User: The target is a lipoprotein from Scytonemataceae: MVSVKKSLCLNYAIALLYLLTSCSVPYQTVRIKDVRKLENINISKASSQGNIHSISIRGTGKLDGTANIGLIVDGKLYKSEKAHNSINFKWDNDWYSNTAVIRYSPIDVKSGELTIDYRFHN
The starting nanobody, numbered sequentially along its chain, is: QVQLQESGGGLVQAGGSLRLSCTTSGLTNNGWEISWFRQAPGEEREFVGAILRSNGSTDYADSVKGRFTISRDNAKNTFYLQMNSLKTEDTAVYYCAAVDLLPPLRYEDYDYWGQGTQVTVSS

Folding the sequences together gives this model.
Amino acid sequence: MVSVKKSLCLNYAIALLYLLTSCSVPYQTVRIKDVRKLENINISKASSQGNIHSISIRGTGKLDGTANIGLIVDGKLYKSEKAHNSINFKWDNDWYSNTAVIRYSPIDVKSGELTIDYRFHN
Amino acid sequence: QVQLQESGGGLVQAGGSLRLSCTTSGLTNNGWEISWFRQAPGEEREFVGAILRSNGSTDYADSVKGRFTISRDNAKNTFYLQMNSLKTEDTAVYYCAAVDLLPPLRYEDYDYWGQGTQVTVSS
Repeated sequence: MVSVKKSLCLNYAIALLYLLTSCSVPYQTVRIKDVRKLENINISKASSQGNIHSISIRGTGKLDGTANIGLIVDGKLYKSEKAHNSINFKWDNDWYSNTAVIRYSPIDVKSGELTIDYRFHN
Repeated sequence: QVQLQESGGGLVQAGGSLRLSCTTSGLTNNGWEISWFRQAPGEEREFVGAILRSNGSTDYADSVKGRFTISRDNAKNTFYLQMNSLKTEDTAVYYCAAVDLLPPLRYEDYDYWGQGTQVTVSS
């Protein structure tokens, strides 16, 4: 029931307005522009969010071929996923920056679609 | 074994142009990505742009889009960074780096790096 979640947010009257905006921040969606081309995707927290402590990244789609999807930290590939055919991956990571870079690298891709959904957590 | 050597750095006036080269050896497959980075004194290393060995596709940092172009010469195993409309804020040591994207999934990147070449843009 909705009441339990509302009651938790409503029990702290002044902080509830602040928490309600945080609780309602949805996943943001970015589509890879052209799956045959290298792309760095810059993503950021919503302006309403405070300090970030983690990030959730979801990839869905399909590719005719193979690509690498990487999470970049300090200019280096920190974490990556090989994307081949049917794509459905999830990353949940500690994260303390307001921004992140996702690097899409099509090694051998003829066609397809790939969507990245992300959410910063405060 | 992978080796990278940058060359072509130097002193140039603002508004000028310079071409850097990254000569490579040991790139044994088509899944390599070559990137350019730069680092000014006291700053973190900054991504400049990248090129895929397989199809020549490129991407660039917003700060250099429209001014910098990365290209390749497969016969010479050399990658180029053409820098036009240079600004004083482009002053940095420029590095090329390579990563093999074909190995199985990894949580850490194993980049190979050149030693860097200094670019100084004077006003």
Where does it sit?

Model: It lies across several target strands and neighboring loops. Its CDR1 Glu33 pairs with target Arg103, CDR2 meets target Arg36 to Leu38 and Ser105 to Ile107, and CDR3 touches target Asn68, Leu77 and Ile107. Every structure and every gain, loss or tie here is computed, not measured.

User: What is the expected outcome of Leu52→Tyr in the nanobody?

Model: Binding is likely impaired relative to the baseline, our best design so far. This CDR2 leucine rests against target Leu38, Ser105 and Pro106. Tyrosine yields no reliable pose, perhaps because its ring crowds that patch.

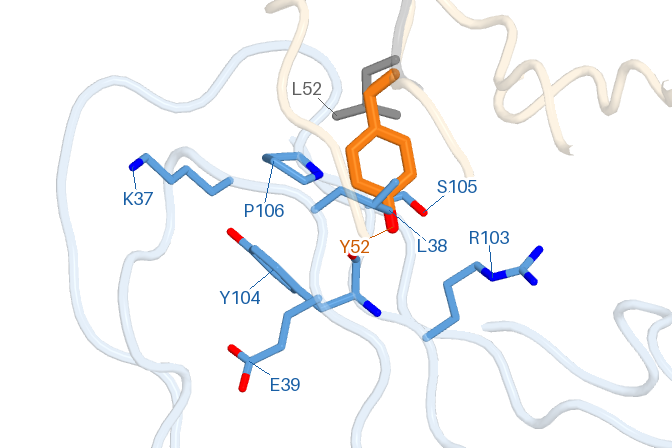
Leu52→Tyr is overlaid on the earlier pose near target Leu38, Ser105 and Pro106, with the old side chain gray, the new orange and target residues blue. Only one of the repeated predictions is pictured each time, with dashes for its possible hydrogen bonds; a bond that most other predictions lack is treated as absent in the text.

User: Does Gly31→Arg + Pro104→Asp improve the fit?

Model: Yes, predicted binding improves, making this the baseline. CDR1 Gly31 grazes target Ile107 and CDR3 Pro104 grazes target Lys82, but neither replacement makes a lasting contact. Framework Trp113 newly meets target Gly75. The contacts explain little, and neither substitution alone earns the credit.

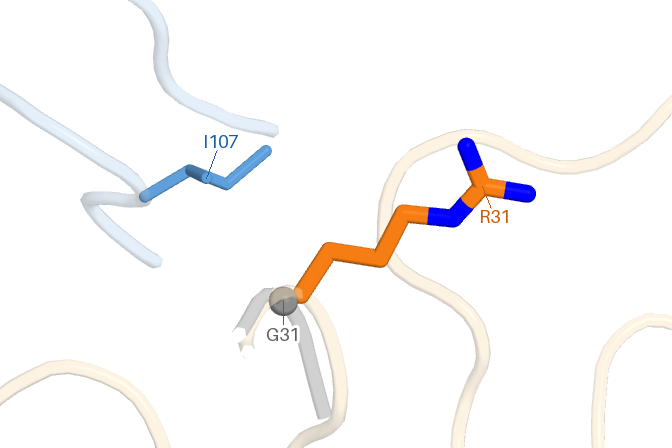
Gly31→Arg is shown with target Ile107.

User: Would Ser54→Thr hurt the binder's grip?

Model: No, binding is expected to hold steady. This CDR2 serine now only brushes target Ile107, and threonine brushes that residue and target Pro106. The extra methyl seems to add little, so serine stays.

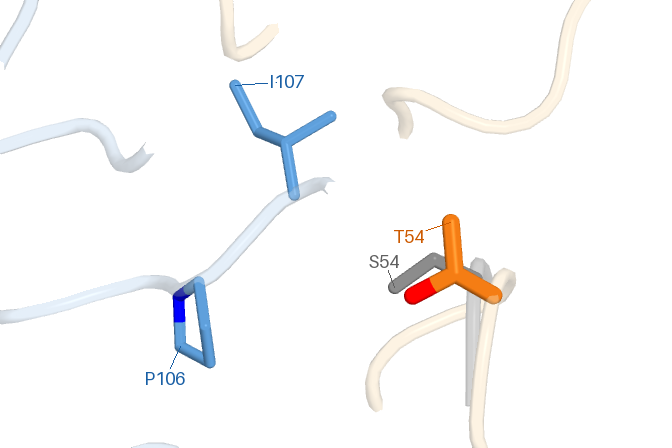
Ser54→Thr is shown with target Pro106 and Ile107.

User: Is Glu33→Arg harmful or helpful?

Model: Very harmful, by prediction. The glutamate forms a salt bridge with target Arg103 and a hydrogen bond with target Ser105. Arginine leaves no dependable pose, plausibly because attraction becomes repulsion.

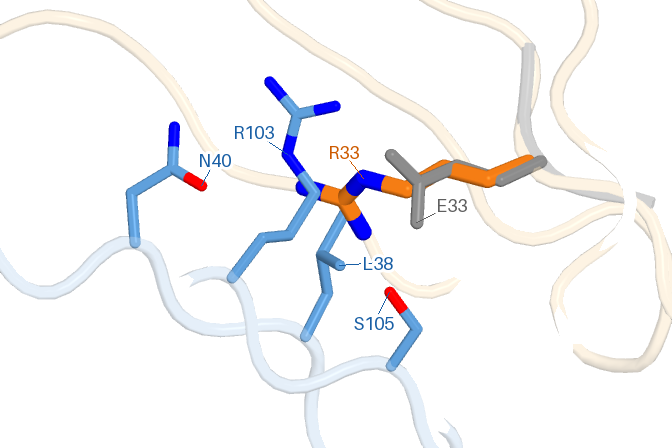
Glu33→Arg is overlaid on the earlier pose near target Arg103 and Ser105.

User: Assume Glu33→Arg + Asp109→Glu. Is binding predicted to drop?

Model: Yes, steeply, and the pose is again uncertain. CDR3 Asp109 only skims target Lys76 in the baseline. Reversing the charge at binder position 33 is already damaging alone, so this candidate says little about Glu109.

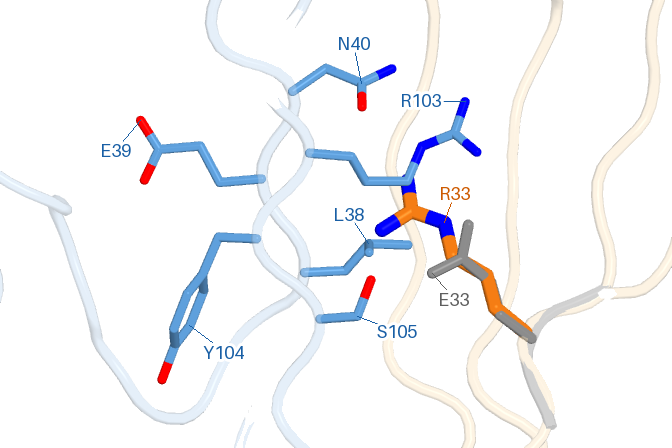
Glu33→Arg from this pair is overlaid on the earlier pose near target Leu38, Arg103 and Ser105.

User: What is expected of Ser57→Gln?

Model: Binding is likely much improved, and this becomes the baseline. The CDR2 serine hydrogen-bonds to the backbone of target Leu38. Glutamine keeps that bond, adds one to the backbone of target Arg36, and lies against target Lys37 and Leu38. Its longer reach apparently outweighs the contacts that binder Phe47 and Asp59 lose with target Asn40.

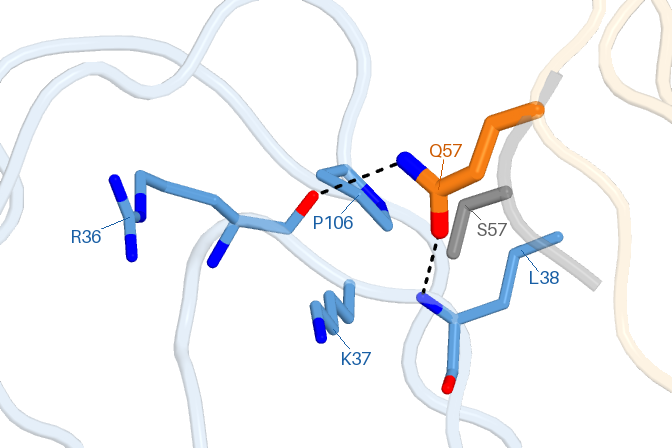
Ser57→Gln is shown with target Arg36, Lys37 and Leu38.

User: Does Asp59→Asn + Asp111→Trp make a better match?

Model: No, predicted binding worsens greatly, with no settled pose. CDR2 Asp59 touches target Leu38 and forms a salt bridge with target Arg103. CDR3 Asp111 sits against target Lys76 and Leu77, hydrogen-bonding to the latter's backbone. Lost negative charge or added bulk could be responsible, but the substitutions cannot be separated.

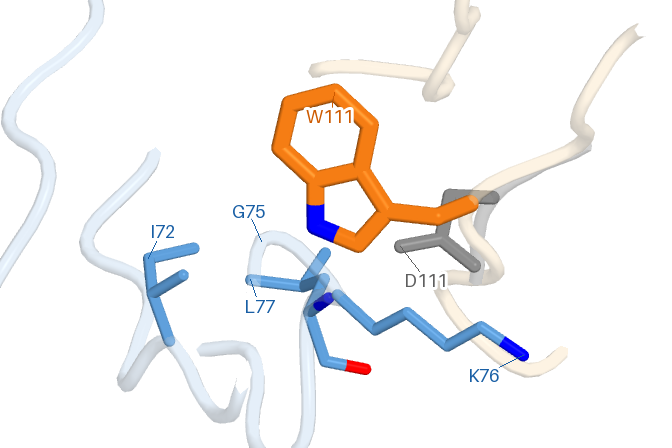
Asp111→Trp is overlaid on the earlier pose near target Gly75, Lys76 and Leu77.

User: Would Leu52→Val + Tyr110→Ile loosen the hold?

Model: Yes, modelled binding weakens sharply and no clear pose emerges. Binder Leu52 contacts target Leu38, while CDR3 Tyr110 covers target Leu77 and Ser80. Both replacements are smaller and branch near the backbone, so either might leave a gap.

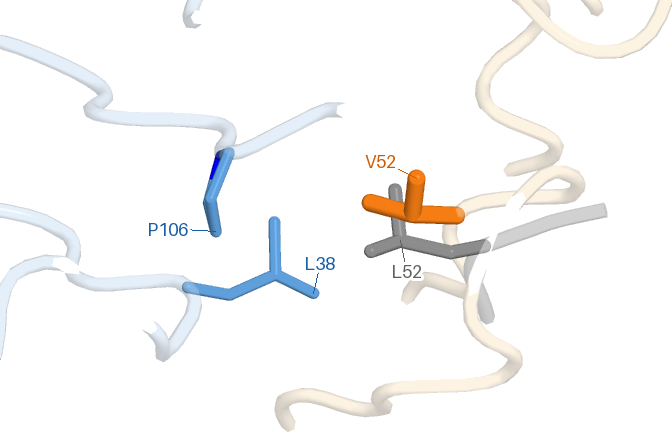
Leu52→Val is shown with target Leu38 and Pro106.

User: Does Asn29→Phe + Asp111→Ala help or harm?

Model: It is predicted to do great harm, leaving the pose unresolved. CDR1 Asn29 has no stable target contact, whereas alanine cannot reproduce binder Asp111's hydrogen bond to target Leu77. That makes Ala111 the likelier cause, though Phe29 could disturb its own loop.

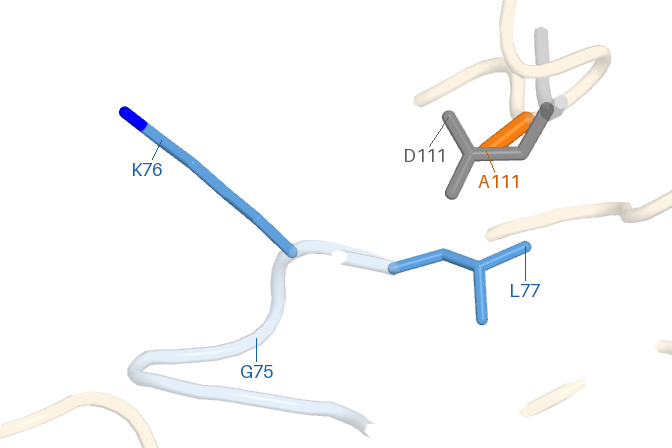
Asp111→Ala is shown with target Gly75, Lys76 and Leu77.

User: With Glu33→Leu, is binding predicted to fall?

Model: Yes, it is predicted to fall. Leucine leans on target Leu38 and Arg103 but gives up the salt bridge and the bond to target Ser105. Binder Asp59 also loses its bridge to target Arg103, although it and binder Phe47 regain target Asn40. Hydrophobic contact seems a poor trade for charge pairing, if milder than charge reversal.

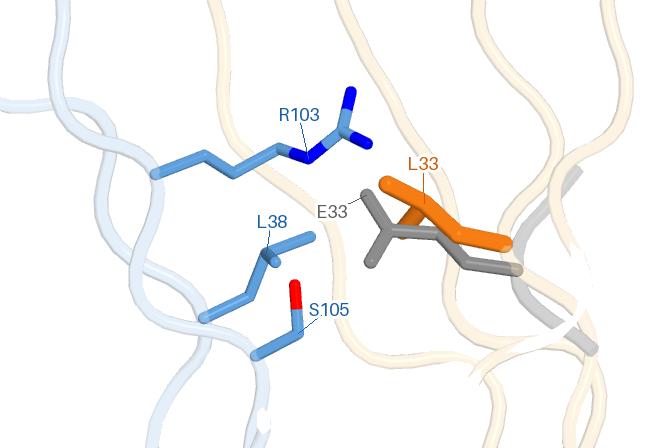
Glu33→Leu is shown with target Leu38, Arg103 and Ser105.

User: How is Asp111→Glu expected to fare?

Model: Binding is likely severely impaired, with no trustworthy pose. The charge is unchanged, so the extra methylene presumably spoils the fit against target Lys76 and the backbone of target Leu77. Negative charge alone appears insufficient here.

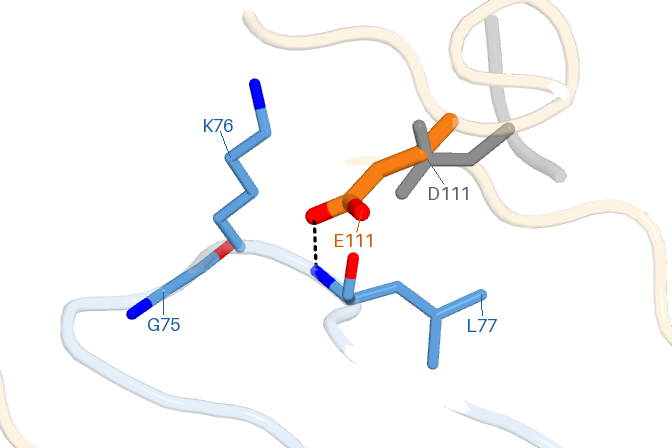
Asp111→Glu is shown with target Gly75, Lys76 and Leu77.

User: Does Gln57→Asn improve complementarity?

Model: No, computed binding is far worse. Asparagine only grazes target Arg36 and Leu38, losing glutamine's hydrogen bonds to their backbones. Even the smaller serine bonds to target Leu38, so orientation probably matters along with reach.

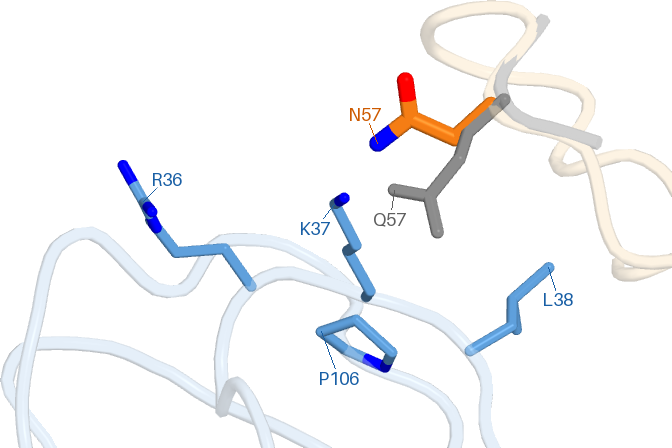
Gln57→Asn is shown with target Arg36, Lys37 and Leu38.

User: Would Arg31→Gly weaken the grip?

Model: No, it is predicted to strengthen it, giving a new baseline. Arginine has no persistent contact, and the restored glycine just brushes target Ile107. The pose shifts: binder Phe37 gains target Lys76 and binder Leu52 gains target Ser105, while other contacts go, including binder Glu33's bond to that serine. This hints that binder Asp104 carried the earlier paired gain, though Gln57 has since changed the background.

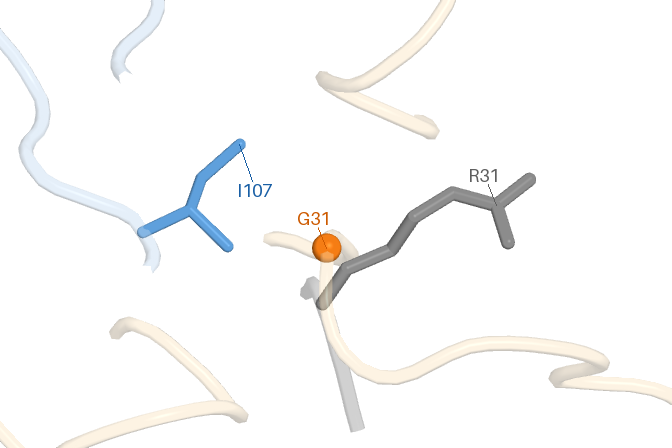
Arg31→Gly is shown with target Ile107.

User: Is Pro103→Lys a help or a hindrance?

Model: A predicted help, and it joins the baseline. The CDR3 proline hardly reaches target Ser80, whereas lysine hydrogen-bonds to it through its own backbone. Binder Asp59 also gains packing with target Arg103, and binder Leu101 with target Ile107. Removing proline frees the backbone and supplies an NH group, which may matter more than lysine's charge.

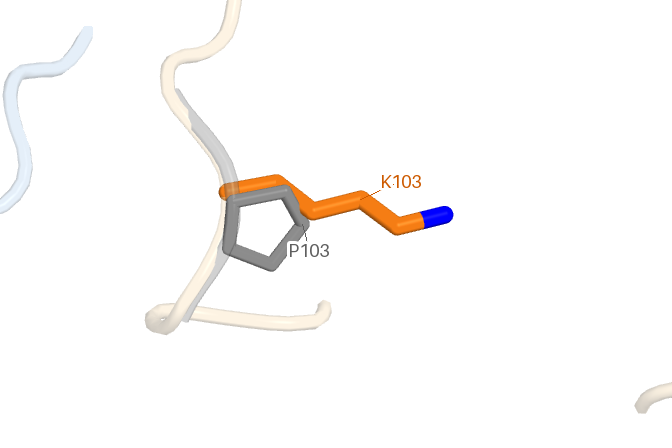
Pro103→Lys is shown with no target residue close enough to be drawn.

User: Suppose Asp59→Arg is introduced. Is binding predicted to decline?

Model: Yes, a decline is predicted. Aspartate hydrogen-bonds to target Asn40 and pairs with target Arg103. Arginine still touches target Leu38 and Arg103 but puts like charges together, the probable cause. Binder Glu33 also loses its salt bridge, and binder Phe37 loses target Gly75 and Lys76.

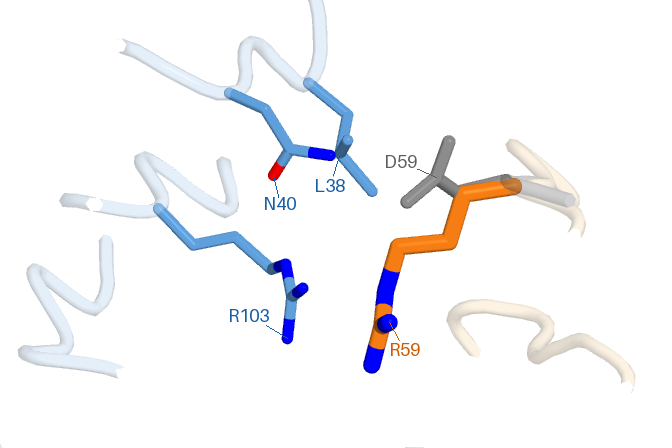
Asp59→Arg is shown with target Leu38, Asn40 and Arg103.

User: Which design comes out best?

Model: The one carrying Ser57→Gln + Pro103→Lys + Pro104→Asp, with a confidently modelled interface and predicted binding far better than the start: QVQLQESGGGLVQAGGSLRLSCTTSGLTNNGWEISWFRQAPGEEREFVGAILRSNGQTDYADSVKGRFTISRDNAKNTFYLQMNSLKTEDTAVYYCAAVDLLKDLRYEDYDYWGQGTQVTVSS

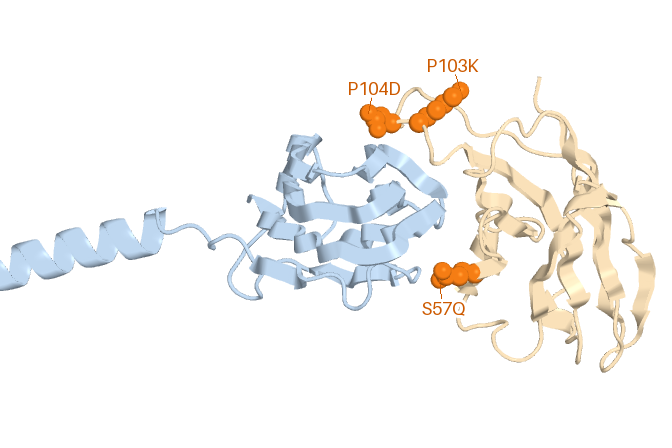
The final complex shows the target in pale blue and the binder in pale orange, with side chains that differ from the start as orange spheres.

User: What does this target want from a binder?

Model: The predictions favor acidic side chains at binder positions 33 and 59, both pairing with target Arg103. They favor glutamine at binder 57 for the backbone of target Arg36 and Leu38, and leucine at binder 52 against target Leu38, Ser105 and Pro106. Binder 111 suits aspartate specifically, which ends in a salt bridge with target Lys76.

In CDR3, they favor lysine and aspartate over the prolines at 103 and 104, though the latter is never tested alone. The resulting loop hydrogen-bonds along target Ser80 to Lys82, with binder Leu105 against target Leu77 and Lys79, and binder Arg106 pairing with target Glu81. Glycine is preferred to arginine at binder 31, while 54 accepts serine or threonine.

They argue against positive charge facing target Arg103, leucine at binder 33, tyrosine at 52, and even the conservative swaps to asparagine at 57 or glutamate at 111.